Client: The target is a peptidylprolyl isomerase from Armatimonadota.

Target sequence: MLSLIAAAALLAGPQAGAQPYTPTGPKIVVTMTYGKSFEITTDPKASPKTVAHILDLCNRKFYDRQRIHRVESWVTQWGSPASKTEDLKSDAVLSGVSGKQLPFEESQIDFLEGVVGVASTGLQVGGDSQLFILKRDTERLWRSYAVVGKVTQGMDVVRGVQWGDRIATMRVAK

Starting binder: MEMSDEEAERELRRIIRRMRELAEMLRADPNSEEARREFRELKEEQIEFARKYPGMFPPDSGLKFPLDD

Predicted structure:
């Protein structure tokens, strides 16, 4: 009785309204030591506790001088305090966090290019301080990671980030 | 399971599409035991993929996927 047409219609639902994802929360500016910057606009409506944590970490200069420890064709990831000084391939860097694991905050936001999420120890497990930016649409993450927001300026800078690049500052814009 | 990255990505896409479908069914009928069971089974399958192909996910515990707390 249930037809393939009904299943196809349900699968097409996320495109309802054809609205781009436009978060409106506080903005974070990430400036690399070579002078280029990109901007993340946060989404406290999607992940209020996660966004509050990340903003608090920015205000404490937690991300300053950290290095980018993971770059793949589809993702760029940072947020380990050990990356300031330790071998980027070490367990200390790969598993380094601030020490405040959050509850999982689920959203229906699709993981498209430019979306920023928080990494975690497992699917649908709350994260801490490591952030990832998607450089292409990554459907496999659907509802499995908390969404922090979206890159709203400087995606070309994000695409140019290399493994080991250092963050000069990461600040909530005033 | 010895898959190429492209094959693993296709299989994960299949899993996600079915999970989206089941999520809509559960929205319409939250007490559906069969839909909830199938969703849970697919989630377990996704977790096993993440353990086997950790490079396809963003862990903060290294490239391996640790057990949930």
């Amino acid at each position: 009785m249930l037809s393939l047409i009904a299943a196809a219609a349900l699968l097409a639902g996320p495109q309802a309204g054809a609205q781009p994802y436009t978060p409106t929360g506080p903005k974070i500016v990430v400036t690399m030591t070579y002078g280029k910057s990109f901007e993340i606009t946060t989404d406290p409506k999607a992940s209020p506790k996660t966004v509050a944590h990340i903003l608090d970490l920015c205000n404490r200069k937690f991300y300053d001088r950290q290095r980018i420890h993971r770059v793949e064709s589809w993702v760029t990831q940072w947020g380990s305090p050990a990356s300031k000084t330790e071998d980027l391939k070490s367990d200390a860097v790969l598993s380094g966090v601030s020490g405040k694991q959050l509850p999982f905050e689920e959203s229906q936001i699709d993981f498209l290019e430019g979306v920023v999420g928080v990494a975690s120890t497992g699917l649908q497990v709350g994260g801490d301080s490591q952030l990832f930016i998607l450089k292409r649409d990554t459907e496999r993450l659907w509802r499995s990671y908390a969404v922090v927001g979206k890159v709203t300026q400087g995606m070309d800078v994000v695409r140019g980030v290399q493994w080991g690049d250092r963050i000069a500052t990461m600040r909530v814009a005033k | 399971m010895e898959m190429s990255d492209e094959e693993a990505e296709r299989e994960l896409r299949r899993i996600i599409r079915r999970m989206r479908e089941l999520a809509e069914m559960l929205r319409a009928d939250p007490n559906s035991e069969e839909a909830r069971r199938e969703f849970r089974e697919l989630k377990e399958e996704q977790i096993e993929f993440a353990r086997k192909y950790p490079g396809m996910f963003p862990p903060d515990s290294g490239l391996k996927f640790p057990l949930d707390d």

Consultant: Every structure and outcome here is a computed prediction, not a measurement.

Client: What is the expected binding outcome of I16V/E24F in the binder?

Consultant: Probably improved binding, making this the running best. In helix 1, the smaller V16 keeps target R140 and W142 but loses E139, while F24 reaches target A9. Binder M19, A23 and F39 also gather against W142. That nonpolar cover may help, though neither substitution can be credited alone.

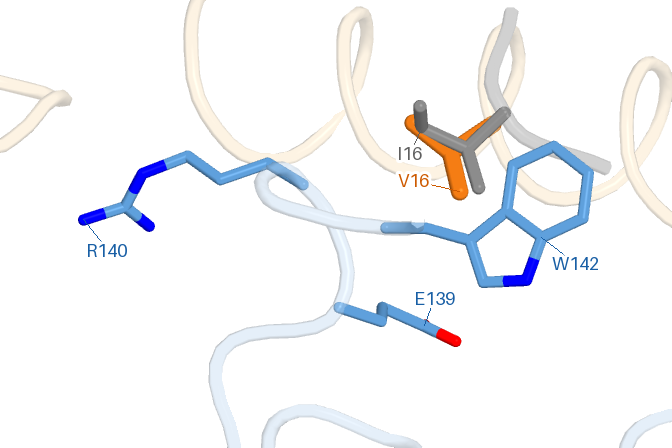
I16V beside target E139, R140 and W142, with the old side chain gray, the new one orange and target residues blue. Only one of the repeated predictions is pictured each time, with dashes for its possible hydrogen bonds; a bond that most other predictions lack is treated as absent in the text.

Client: Up, down or flat: binding after E9M/L12T/F24A/K43Q?

Consultant: Predicted down. M9 cannot keep the salt bridges to target R136 and R140, and A24 loses target A9. T12 still meets R140, and position 43 stays marginal. The binder shifts, and its M19, A23 and F39 leave target W142.

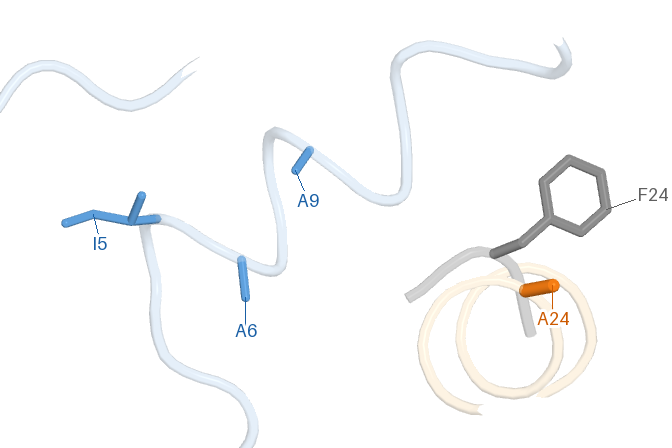
F24A with target I5, A6 and A9.

Client: Would E21L/Q46M bind any differently from the running best?

Consultant: Yes, it is predicted to bind far more weakly. In helix 2, Q46 rests against target L123 and hydrogen-bonds to the R140 backbone; methionine only grazes both. L21 trades contact with target L10 for a brush with L11, and the cover over target W142 thins. Losing the hydrogen-bond donor is one plausible cause.

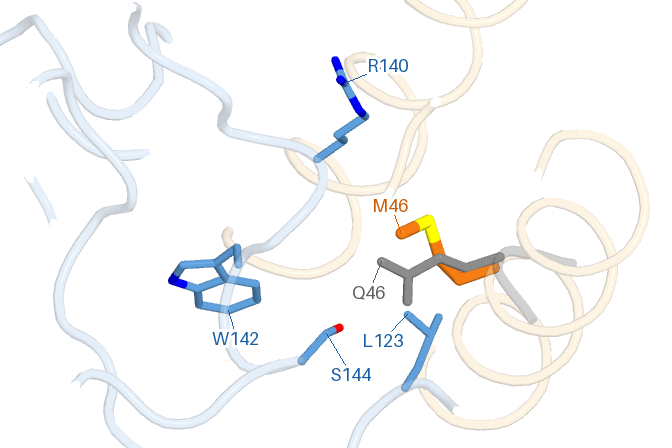
Q46M with target L123, R140, W142 and S144.

Client: Is the M56L variant worth synthesizing for tighter binding?

Consultant: Likely yes: predicted binding improves, and it becomes the running best. This loop residue keeps its backbone hydrogen bond and packing with target R140, while binder E9 gains packing there. Leucine, being less flexible, may sit more steadily against the arginine.

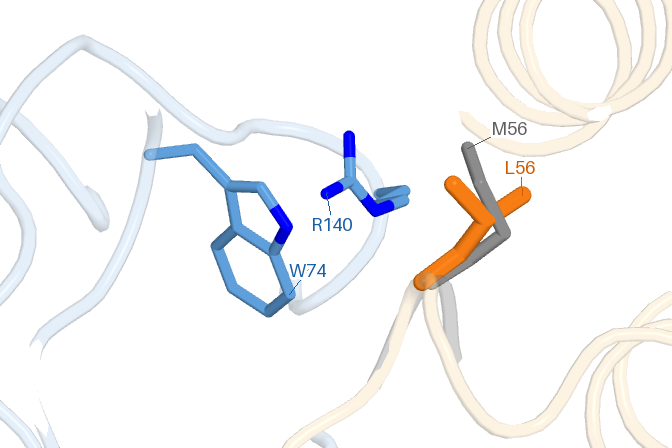
M56L with target W74 and R140.

Client: What should I expect from Q46K?

Consultant: Probably unchanged binding, so Q46 stays. Lysine retains target L123 and the R140 backbone, and adds hydrogen bonds to target S144 and the W142 backbone without evident benefit. Either long hydrogen-bond donor seems to suit this spot.

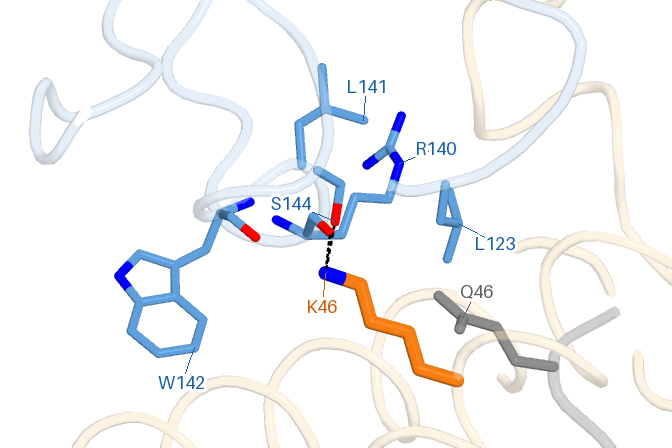
Q46K with target L123, R140, W142 and S144.

Client: Does binding go up, down or stay flat with L12M/F65Y/L67F/D69E?

Consultant: Down, in the prediction. In the binder's tail, Y65 swaps a faint touch on target T121 for R70 and L94, F67 reaches target K89, and position 69 stays free. M12 keeps target R140, but binder R17 loses its packing against target E139. The new aromatic contacts bring no net gain, and no single culprit is clear.

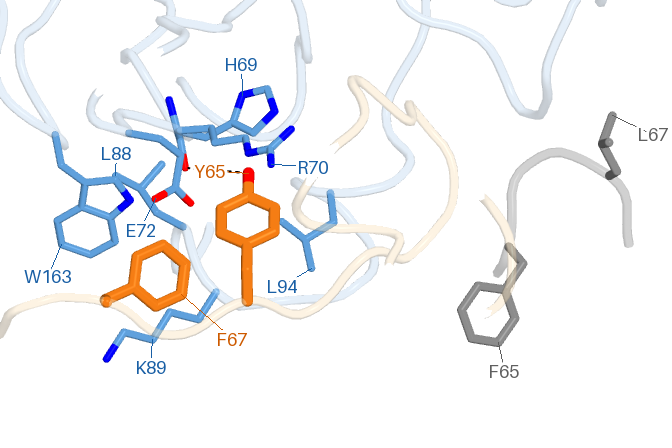
F65Y/L67F near target R70, K89 and L94, with the old binder laid onto the new pose.

Client: Would P58E/P66L change how the binder holds the target?

Consultant: Yes, far weaker binding is expected, and the binder cannot be placed reliably. In the running best, P58 nestles against target F132, L141 and Y145, with a backbone hydrogen bond to S120, and P66 meets target T121. A charge in that nonpolar pocket is probably costly, though losing either proline could also loosen the loop.

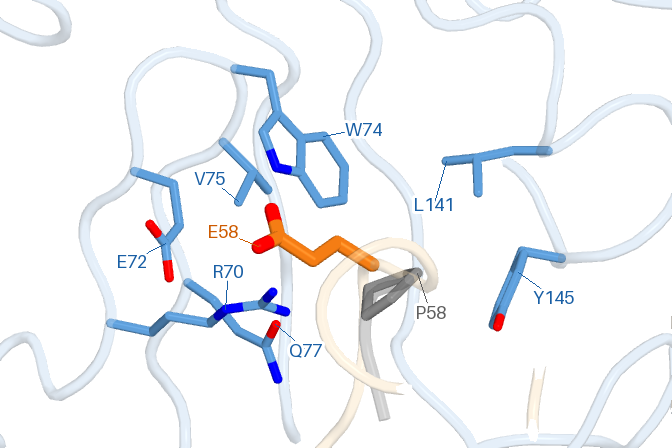
P58E laid onto the earlier design's pose, near target R70, Q77, L141 and Y145.

Client: If I want tighter binding, should I make E9Y/G55Y?

Consultant: No, it is predicted to bind far worse. Y9 lies against target R140 but forfeits the salt bridges to it and R136. Y55 keeps the backbone hydrogen bond to target R70, while binder P66 loses target T121. Either the lost charge or the lost glycine flexibility could matter.

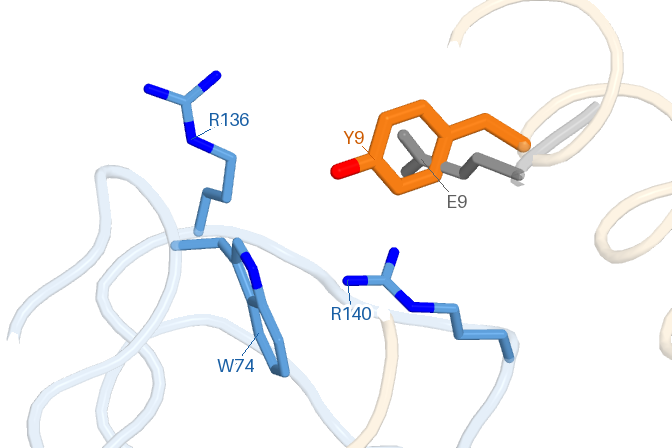
E9Y with target W74, R136 and R140.

Client: What is the likely outcome of L56W?

Consultant: Greatly diminished binding, by prediction. W56 keeps leucine's contacts with target R140, but binder E9 loses that arginine, salt bridge included, and binder R13 loses target E139. The bulky ring may crowd helix 1 away.

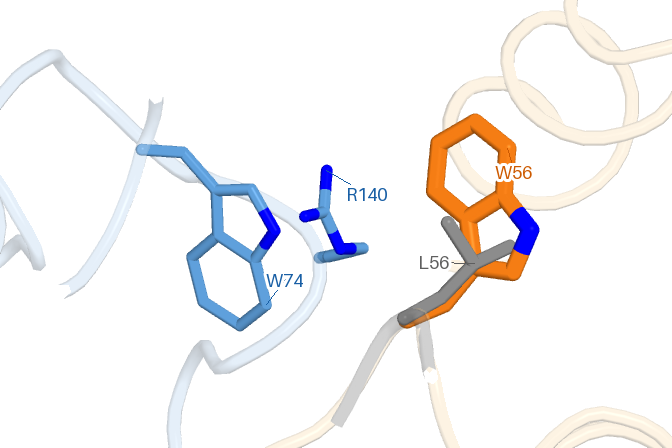
L56W with target W74 and R140.

Client: Up, down or flat for F57L?

Consultant: Predicted sharply down, with no dependable bound arrangement. In the loop, F57 sits among target L123, L141 and Y145, its backbone hydrogen-bonded to R70. Leucine is also hydrophobic, so the ring's size and flat shape appear to matter.

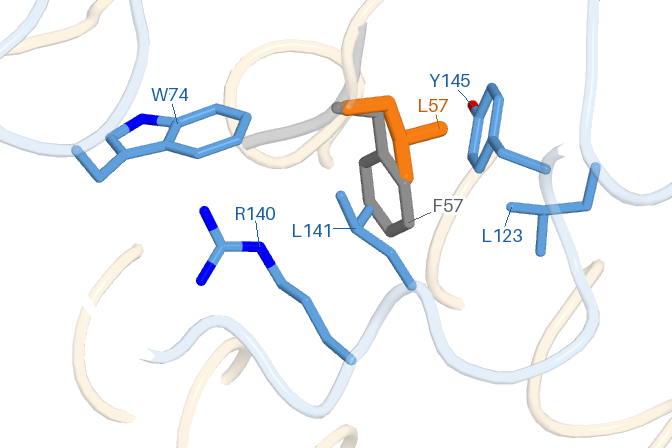
F57L with target L123, L141 and Y145.

Client: Would E9K/K43S bind differently from the running best?

Consultant: Yes, far more weakly, as modelled. K9 reverses the charge facing target R136 and R140 and loses both. The short S43 gives up hydrogen bonds to target Q124 and S144. The binder shifts, also shedding packing against target E139 and W142.

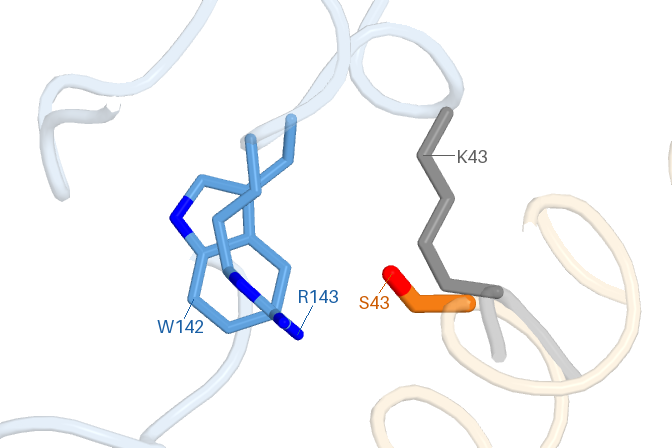
K43S near target W142 and R143, with the old binder laid onto the new pose.

Client: Is E9D/S32D/P59L/G62P worth making for tighter binding?

Consultant: Likely so: it is predicted to bind better and becomes the running best. D9 keeps the salt bridge to target R140 but not R136, and D32 stays off the interface. L59 retains the backbone hydrogen bond to target Q77 and picks up T121, which binder P66 releases. P62 meets target D91, whereas glycine skimmed L94 and S95. Better loop packing may be responsible, but no substitution is isolated.

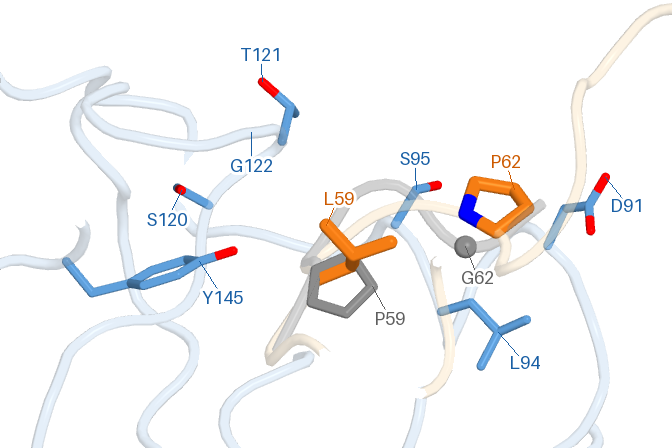
P59L/G62P with target D91, L94, S95 and T121.

Client: What outcome is expected for R13L/F39V/D60E/S61P?

Consultant: Probably diminished binding. L13 loses target E139, and the smaller V39 loses target W142, as does binder A23. E60 holds target S120 but leaves V97, A119 and Q130. Gains such as P61 settling against target L94 and S95 apparently fail to compensate.

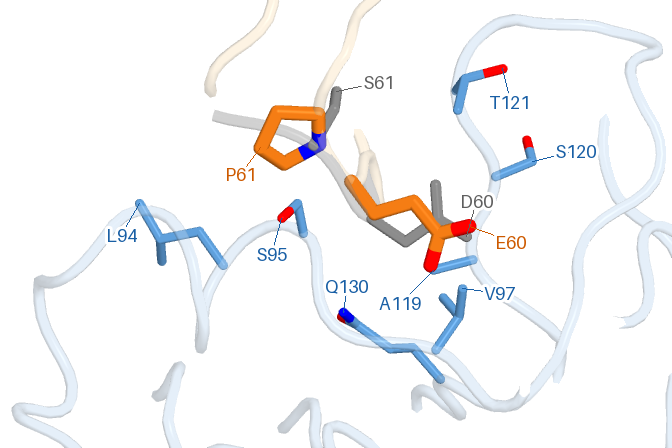
D60E/S61P with target L94, S95, V97, A119, S120 and Q130.

Client: After F39Y, is binding up, down or flat?

Consultant: Flat, as computed, so F39 stays. Either ring reaches from helix 2 to target W142, and the hydroxyl finds no new partner.

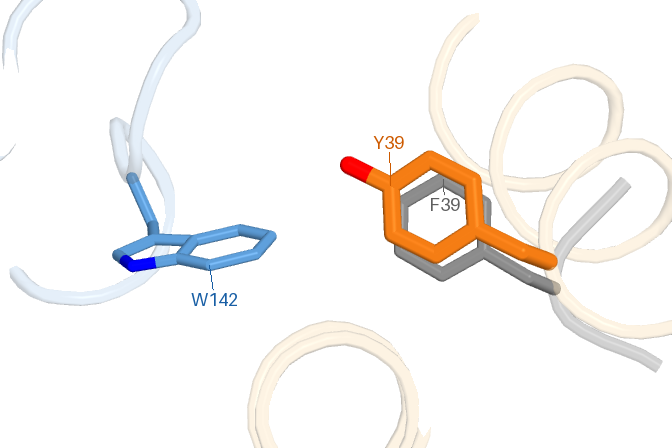
F39Y with target W142.

Client: Would S61G make any difference to binding?

Consultant: Essentially none is predicted, so S61 stays. Both residues only skim target L94, S95 and T121. Binder K64 gains packing and a backbone hydrogen bond with T121, to no clear advantage.

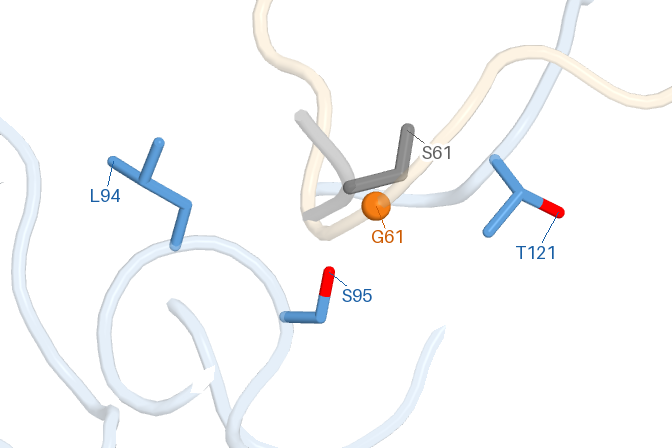
S61G with target L94, S95 and T121.

Client: Does D60A merit synthesis as a tighter binder?

Consultant: Probably not; predicted binding looks unchanged, so D60 stays. Alanine keeps target A119, Q130 and the backbone hydrogen bond with S120, while losing V97 and the bond to T121. The carboxylate therefore seems dispensable.

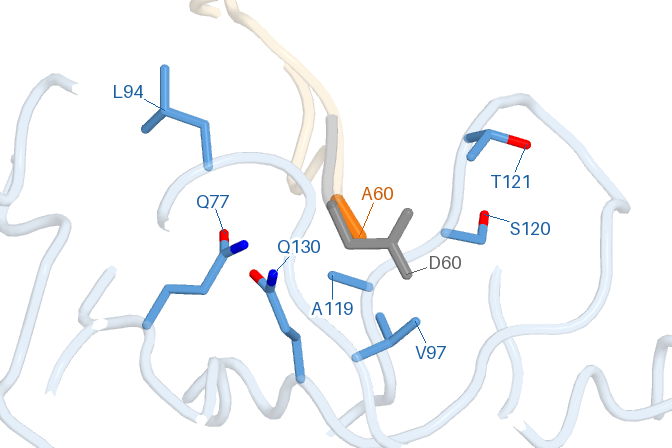
D60A with target V97, A119, S120, T121 and Q130.

Client: Which design is best overall?

Consultant: The one carrying E9D/I16V/E24F/S32D/M56L/P59L/G62P. It is predicted to bind far better than the start, with a confidently modelled interface.

Final sequence: MEMSDEEADRELRRIVRRMRELAFMLRADPNDEEARREFRELKEEQIEFARKYPGLFPLDSPLKFPLDD

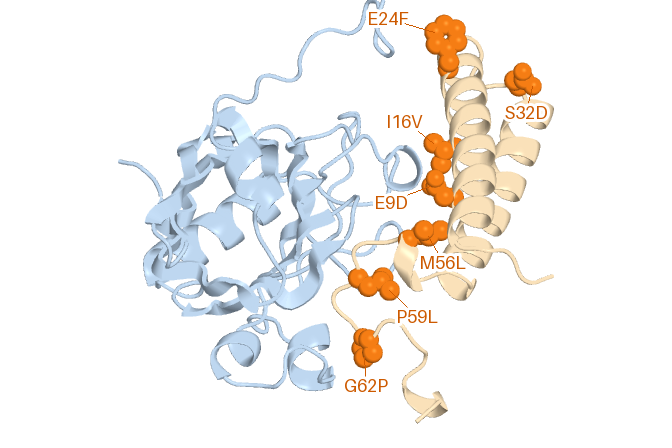
The final complex, with the target pale blue, the binder pale orange and side chains that differ from the start as orange spheres.

Client: What does this target want from a binder?

Consultant: The predictions favor a loop that sets an aromatic F57 and a compact P58 against the target's nonpolar L123, F132, L141 and Y145, secured by backbone hydrogen bonds to target R70, Q77, S120 and R140. Leucine fares best of the residues tried at binder position 56, while 60 tolerates alanine and 61 glycine.

On the binder's helices, they favor an acid at 9 facing target R140, long hydrogen-bond donors at 43 and 46, and nonpolar cover for target W142 from 16, 19, 23 and an aromatic 39. These preferences rest largely on combined substitutions, so they are less certain. Binder R17 and R20 add salt bridges to target E139 and D110, respectively.

They argue most directly against tryptophan at binder position 56 and leucine at 57, and more tentatively against putting a charge at 58 or removing the acid at 9.